# Antibody Fv design against a mycobacterial DUF2188 protein

The target is a DUF2188 domain-containing protein from Mycobacteriaceae, and the sequence used here may be a single domain of it. The binding site spans several strands, their neighbouring loops and the C-terminal tail.

Target sequence: MTTKWDVVVIEPTDPGITKPSDEELQATTIDGADEADARQIYADRLRATENRPHTAVQLRCEGRIIEHWPPR

The binder is an antibody Fv with a heavy chain (HC) and a light chain (LC).

Starting design: VH: QVQLQESGPGLVKPSETLSLTCTVSGGSISNRYWSWIRQPPGKGLEWIGYIESGGSSNYNPSLKSRVTISVDTSKKQFSLKLSSVTAADTAVYYCARLKILWWGLAVGIWGQGTMVTVSS VL: QSALTQPASVSGSPGQSITISCTGTSSDIGGDYPVSWYQQHPGKAPKFMIYDDSDRPSGVSNRFSGSKSGNTASLTISGLQAEDEADYYCSSYTNSNRLAFGGGTKLTVL

The two are predicted to dock like this:
Amino acid sequence: MTTKWDVVVIEPTDPGITKPSDEELQATTIDGADEADARQIYADRLRATENRPHTAVQLRCEGRIIEHWPPR
Amino acid sequence: QVQLQESGPGLVKPSETLSLTCTVSGGSISNRYWSWIRQPPGKGLEWIGYIESGGSSNYNPSLKSRVTISVDTSKKQFSLKLSSVTAADTAVYYCARLKILWWGLAVGIWGQGTMVTVSS
Amino acid sequence: QSALTQPASVSGSPGQSITISCTGTSSDIGGDYPVSWYQQHPGKAPKFMIYDDSDRPSGVSNRFSGSKSGNTASLTISGLQAEDEADYYCSSYTNSNRLAFGGGTKLTVL
């Protein structure tokens, strides 16, 4: 039985949306093989989403959010 | 525009399993969070749980031992099973799509609701 | 029993402003997790009125406003109208990645 690690990318469904009242964010989950793999995926996705409005990346362990970028 | 419609038996016998389906039309089922909420007659709203499109779920702790939420992406449906029901489970059951926020979730789109009565 | 505390009822006269409170704990509202509000007329599904503490979905009147401070969120309805008579529920995201609802408040317009 192995601990589940994954990464969630939260991003607009339409890249042109800046914050409409019916904001269209979606969540894509990427499974990691283990903690180290998930942390690498997290770092890669941070670089891919850096400075994009209304975008967030989460590192999770067993569904619990370990890291959230941007920070609160 | 996204619409949600609950379906399933309106009458369930005590100790049996309540089973409901929500059909999603006019939108994508992928990359979303799907939820069930219930409301006993004359009472308030109670969140039951949600499921992510990838199959990961989160349940109200008071119901967790009896609840299963499932998603079928090919049919654009998600479902609720609530086992070992009693009269206390009599309620209007709503399916919903959650609005994804920067740091959280809200209930964004509601179905019209379906009444389920638990009676012998 | 609800995780968030709301008054059972509030009342106001047409044209006035009223405020409905919703009090939680450090696990939800007090942890600065996002709050939403729902309006429910008898026999109907709840309507999405406020999200992320103070944002309005498209089509919701600016007479409805939300705010949050400490453990307490508030819904304020200005220019009260007869059709505002309904039940109102708050909801909060939590530190366990769940949703909590308040017990509901019946608004009566006198």

Numbering runs sequentially along each chain and follows no antibody scheme. Binder residues carry an HC or LC label, and unlabelled residues belong to the target. All structures and binding changes here are computational predictions, not experimental observations.

In the starting design, CDR-H1 lies against the target's L25–A27 strand, and HC E52 forms a salt bridge with R60. CDR-H3 stretches from I10 and that strand across to H68 and the tail. Each mutant is built on and compared with the reference, meaning the best design up to that point.

## Contacts around I65 and H68

The LC N97R mutant, set against the reference, is predicted to be a much weaker binder. In CDR-L3, LC N97 rests against I65. Arginine gives this up to contact G63 and hydrogen bond to its backbone, and several heavy-chain contacts shift. A long cation may be a poor fit so close to the target's R60 and R64.

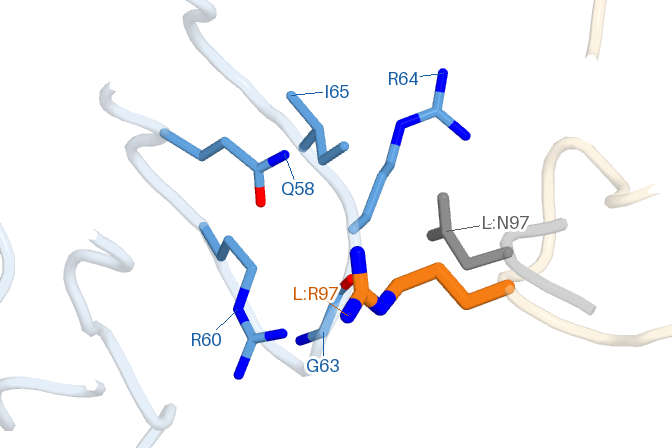
LC N97R near target R60, G63, R64 and I65, with the old side chain in gray, the new one in orange and target residues in blue. Each close-up shows one of several predicted models, with close polar atoms joined by dashes; only those that persist from model to model count as bonds in the text.

Carrying HC W103Q/LC D55E, the modelled complex appears far less stable than the reference. HC W103, in CDR-H3, packs against I65, H68 and R72 and hydrogen bonds to H68, whereas LC D55 in CDR-L2 has no consistent contact. The mutant cannot be placed reliably on the target. Loss of the aromatic ring is the likelier cause, although the substitutions are not tested separately.

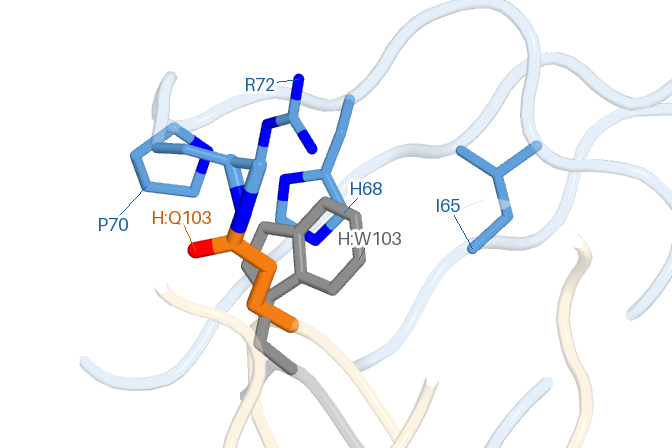
HC W103Q with target I65, H68, P70 and R72.

## The face around A27

Incorporating HC I100W is expected to leave affinity about where it is. Both side chains at this CDR-H3 position cover I10, L25, Q26 and A27, so this largely nonpolar surface seems to have room for a bigger group. Elsewhere, HC N31 loses its hydrogen bonds to the strand while HC R32 and LC N97 gain backbone partners, and these changes may offset each other. Isoleucine stays.

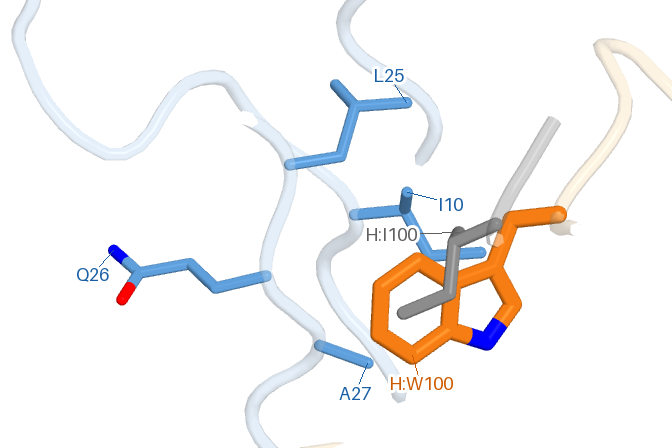
HC I100W with target I10, L25, Q26 and A27.

The HC Y33Q mutant is a far weaker binder than the reference in the predictions. The CDR-H1 tyrosine lies against A27, and with glutamine no dependable binding arrangement emerges. A flexible amide probably cannot replace a flat ring over this small hydrophobic residue.

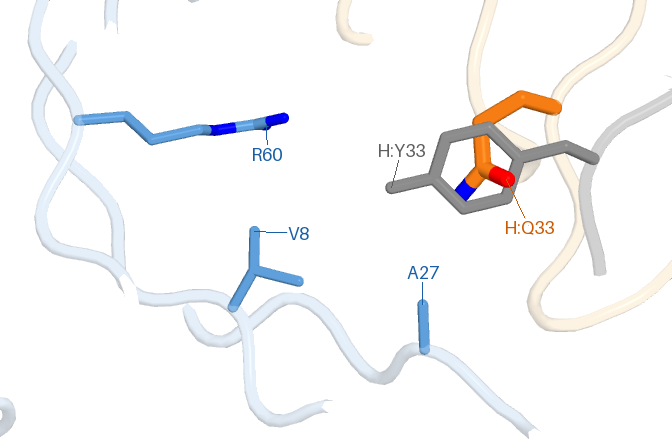
HC Y33Q with target V8, A27 and R60.

## The tail and the central strand

With LC D32S, the computed complex appears about as stable as the reference. The CDR-L1 aspartate only grazes R72, while the serine mutant reaches it through a backbone hydrogen bond. LC K68 also comes close to R72, and repulsion between these like charges may cancel any gain. The substitution is not kept.

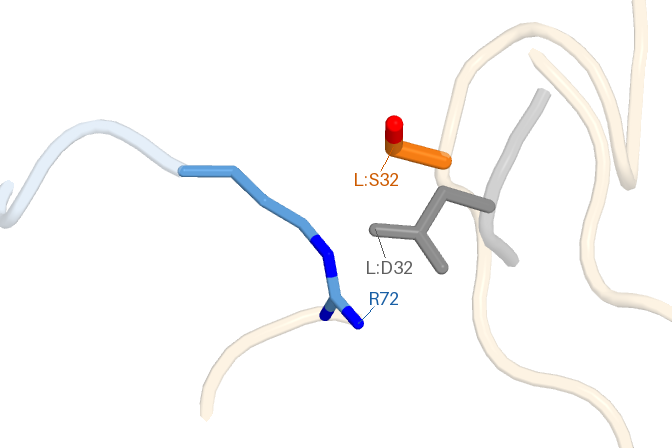
LC D32S with target R72.

Introducing HC L101F is predicted to reduce affinity. Leucine and phenylalanine alike make only glancing contact with I10 and L25, and the neighbouring HC I100 loses its packing against L25. The ring seems to disturb CDR-H3 without burying useful surface of its own.

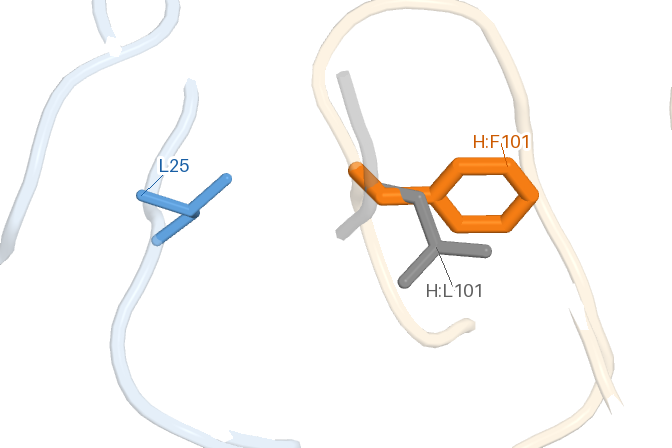
HC L101F with target L25.

Set against the reference, HC N31K is a stronger predicted binder, and it becomes the new reference. Lysine keeps this CDR-H1 position's packing on Q26 and A27 and its backbone pairing with A27, but drops the hydrogen bond to Q26. Farther away, HC W102 picks up H54 and HC W103 picks up P71. Positive charge may suit the nearby acidic D22–E24 stretch, though the lysine forms no salt bridge.

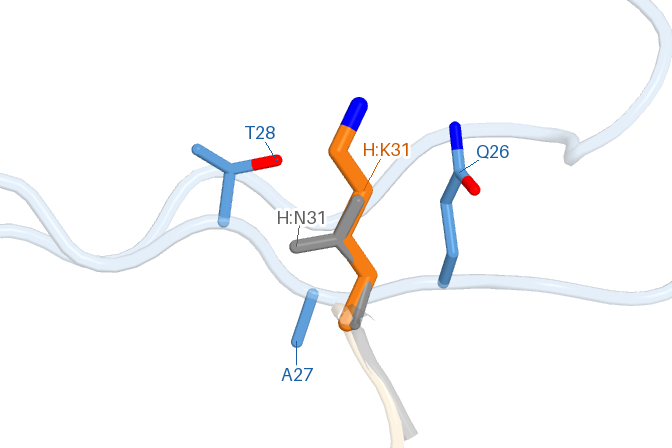
HC N31K with target Q26, A27 and T28.

Carrying LC Y33L, the complex is modelled to be roughly as stable as the reference. The CDR-L1 tyrosine packs against R72, which leucine hardly reaches. The LC G31 backbone hydrogen bond to R72 and the HC W103 contact with P71 also disappear. These tail contacts apparently contribute little, and the reference is unchanged.

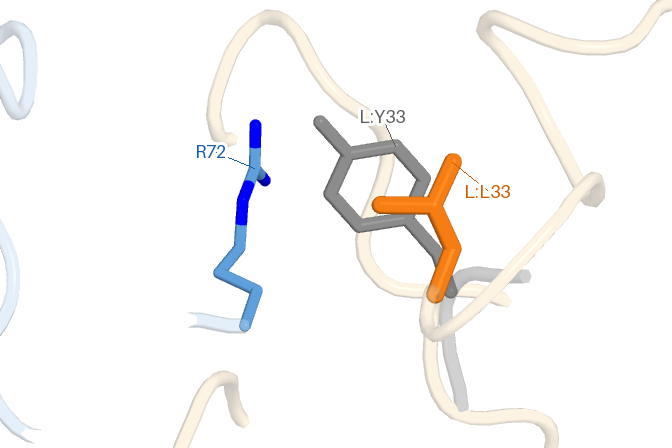
LC Y33L with target R72.

Incorporating HC I100M is expected to reduce affinity sharply. Methionine covers I10, L25, Q26 and A27 just as isoleucine does. Around it, HC R97 switches its salt bridge from E24 to E23, and HC R32 and HC S53 gain hydrogen bonds to the target backbone. The contacts do not account for so large a drop. Since tryptophan is tolerated, methionine's flexibility is a more plausible problem than its length.

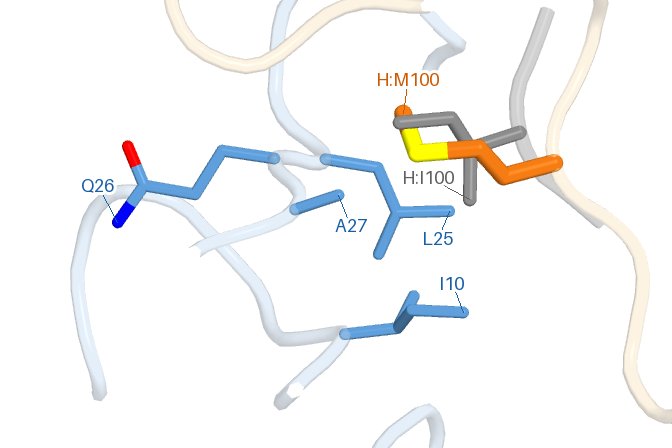
HC I100M with target I10, L25, Q26 and A27.

## The tip of CDR-H3

The HC G54T/W103Y mutant is computed to bind more strongly than the reference and replaces it, retaining HC N31K. In CDR-H2, threonine brushes T29, where glycine has no regular contact. In the outgoing reference, HC W103 packs on H68 and P70–R72 and hydrogen bonds to H68 and the P70 backbone. Tyrosine gives up those bonds and settles against I65, H68 and R72. A smaller aromatic ring seems sufficient here, but the gain cannot be assigned to either substitution alone.

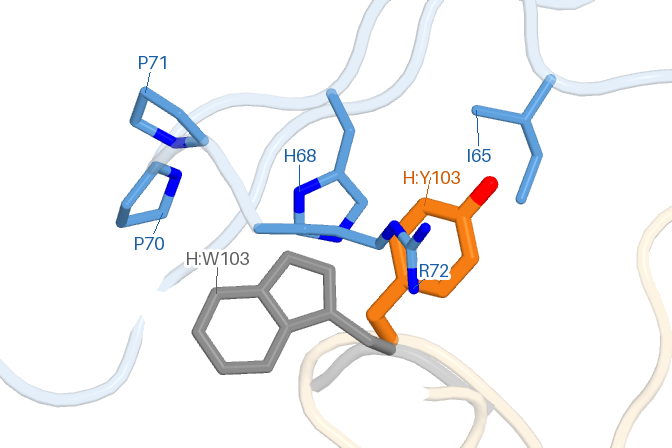
HC W103Y with target I65, H68, P70, P71 and R72.

With HC W102I added, the predicted complex appears more stable than the reference, so this substitution is also carried forward. Tryptophan lies against P70, whereas isoleucine nestles among L25, H54, T55 and A56 and keeps the backbone hydrogen bond to H68. HC Y103 leaves I65 and gains a hydrogen bond to the P71 backbone. The compact, branched side chain likely fits this patch better than the broad indole.

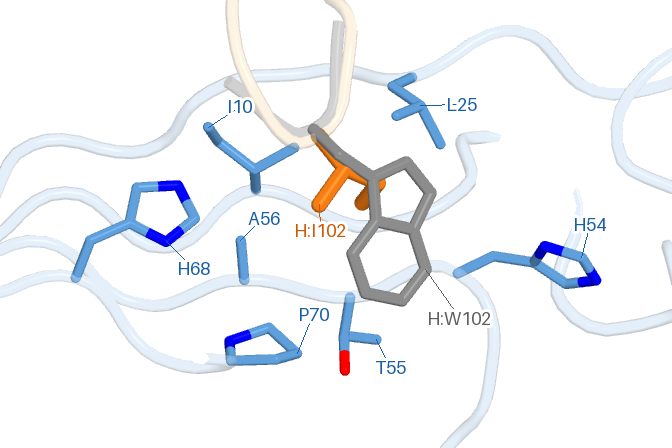
HC W102I with target L25, H54, T55, A56, H68 and P70.

Introducing HC L101W is predicted to lower affinity greatly. Like leucine, tryptophan only skims I10 and L25. HC R97 and HC K99 lose their salt bridges to E24, and HC K31 no longer packs on A27. New bonds from HC R32 to E23 and from HC E52 to T29 evidently do not compensate. As with phenylalanine, aromatic bulk here appears to unsettle neighbouring contacts.

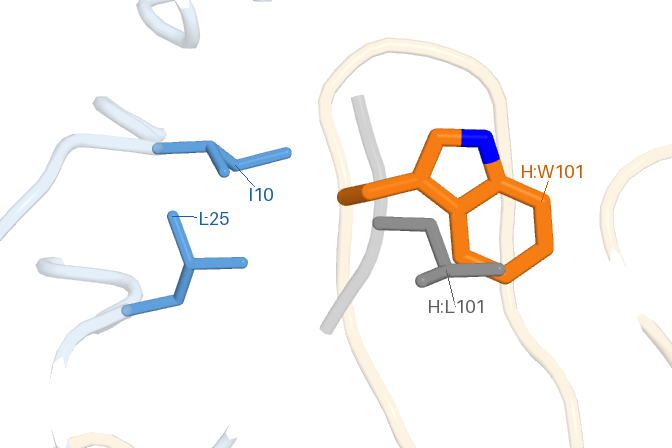
HC L101W with target I10 and L25.

## CDR-L1 beside R72

The LC Y33E mutant is, by prediction, about as good a binder as the reference. Glutamate might complement R72, but it makes only marginal contact where tyrosine packs, and no salt bridge forms. HC Y103 gains a backbone hydrogen bond to R72, and LC N97 loses I65. Together with the leucine result, this suggests a permissive position. Tyrosine is retained.

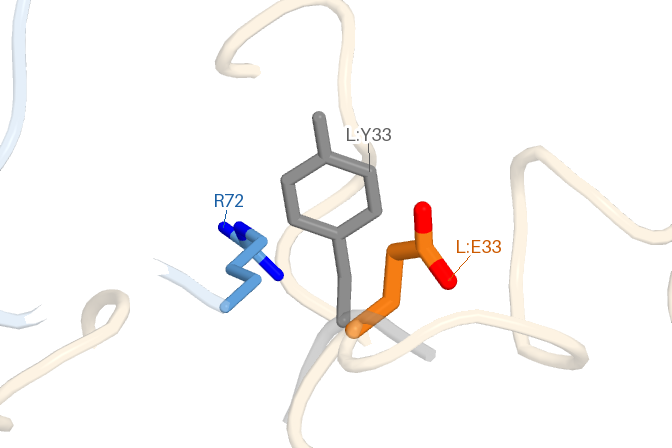
LC Y33E with target R72.

Carrying LC D32Y, the modelled complex again appears about as stable as the reference. Tyrosine reaches R72 no better than aspartate does, and LC N97 slips off I65. With an acid, a small polar residue and an aromatic all performing alike, this side chain probably sits at the fringe of the interface. Aspartate stays.

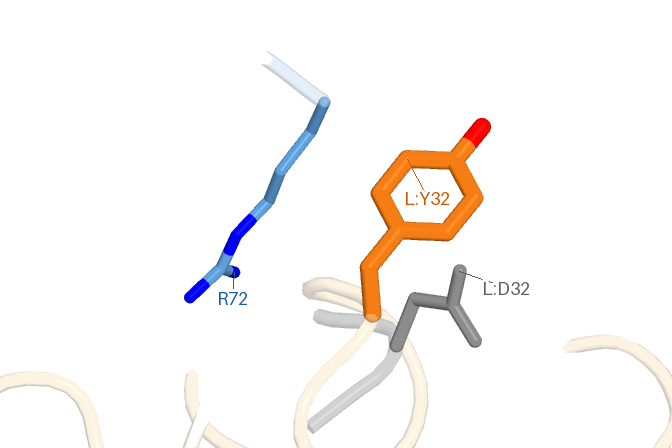
LC D32Y with target R72.

## CDR-H1 and the patch around H54

Incorporating HC K31D/I102Y is expected to reduce affinity substantially. Aspartate keeps the lysine's contacts with Q26 and A27. Tyrosine keeps those of isoleucine, adding I10 and a hydrogen bond to the H54 backbone. LC Y51 gains a hydrogen bond to the S21 backbone, while LC G31 loses its bond to R72. Negative charge near the acidic stretch or a crowded ring at HC position 102 could explain the loss, but the paired substitutions leave this unresolved.

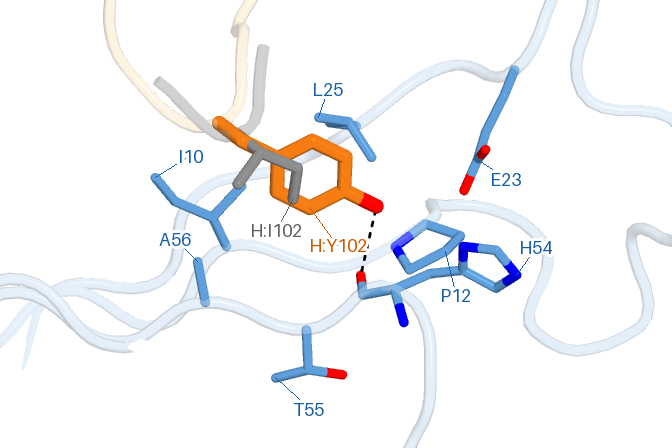
HC I102Y with target I10, L25, H54, T55 and A56.

## The overall interface

The best design carries HC N31K/G54T/W102I/W103Y with the light chain unchanged. It is predicted to bind far better than the starting design, and its interface is modelled with confidence.

Final design: VH: QVQLQESGPGLVKPSETLSLTCTVSGGSISKRYWSWIRQPPGKGLEWIGYIESTGSSNYNPSLKSRVTISVDTSKKQFSLKLSSVTAADTAVYYCARLKILIYGLAVGIWGQGTMVTVSS VL: QSALTQPASVSGSPGQSITISCTGTSSDIGGDYPVSWYQQHPGKAPKFMIYDDSDRPSGVSNRFSGSKSGNTASLTISGLQAEDEADYYCSSYTNSNRLAFGGGTKLTVL

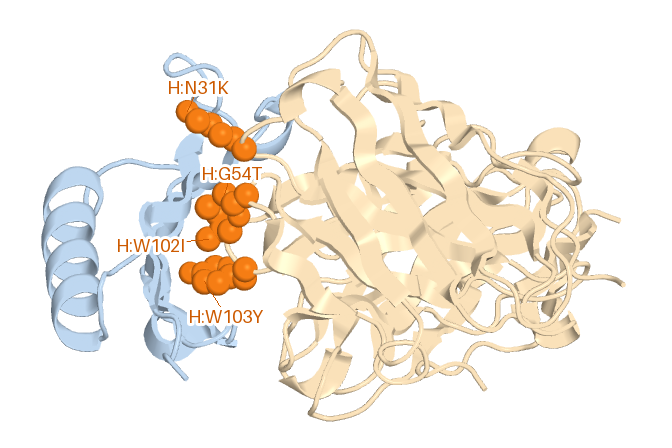
The final complex, with the target in pale blue, the binder in pale orange and side chains that differ from the start as orange spheres.

The predictions favor an interface carried by the heavy chain. Along the L25–A27 strand they favor lysine at HC 31, tyrosine at HC 33 and a fairly rigid hydrophobe at HC 100, either isoleucine or tryptophan. At the tip of CDR-H3 they favor isoleucine at HC 102 against L25 and H54–A56, followed by an aromatic at HC 103 against H68 and R72. The best design also pairs HC R32, HC R97 and HC K99 with E24, and HC E52 with R60, although none of these binder positions is varied.

The models disfavor aromatics at HC 101, methionine at HC 100, glutamine at HC 33 and arginine at LC 97. Glutamine at HC 103, aspartate at HC 31 and tyrosine at HC 102 are suspect, but each is tested only in a pair. LC 32 and LC 33 accept varied side chains with little predicted gain or loss.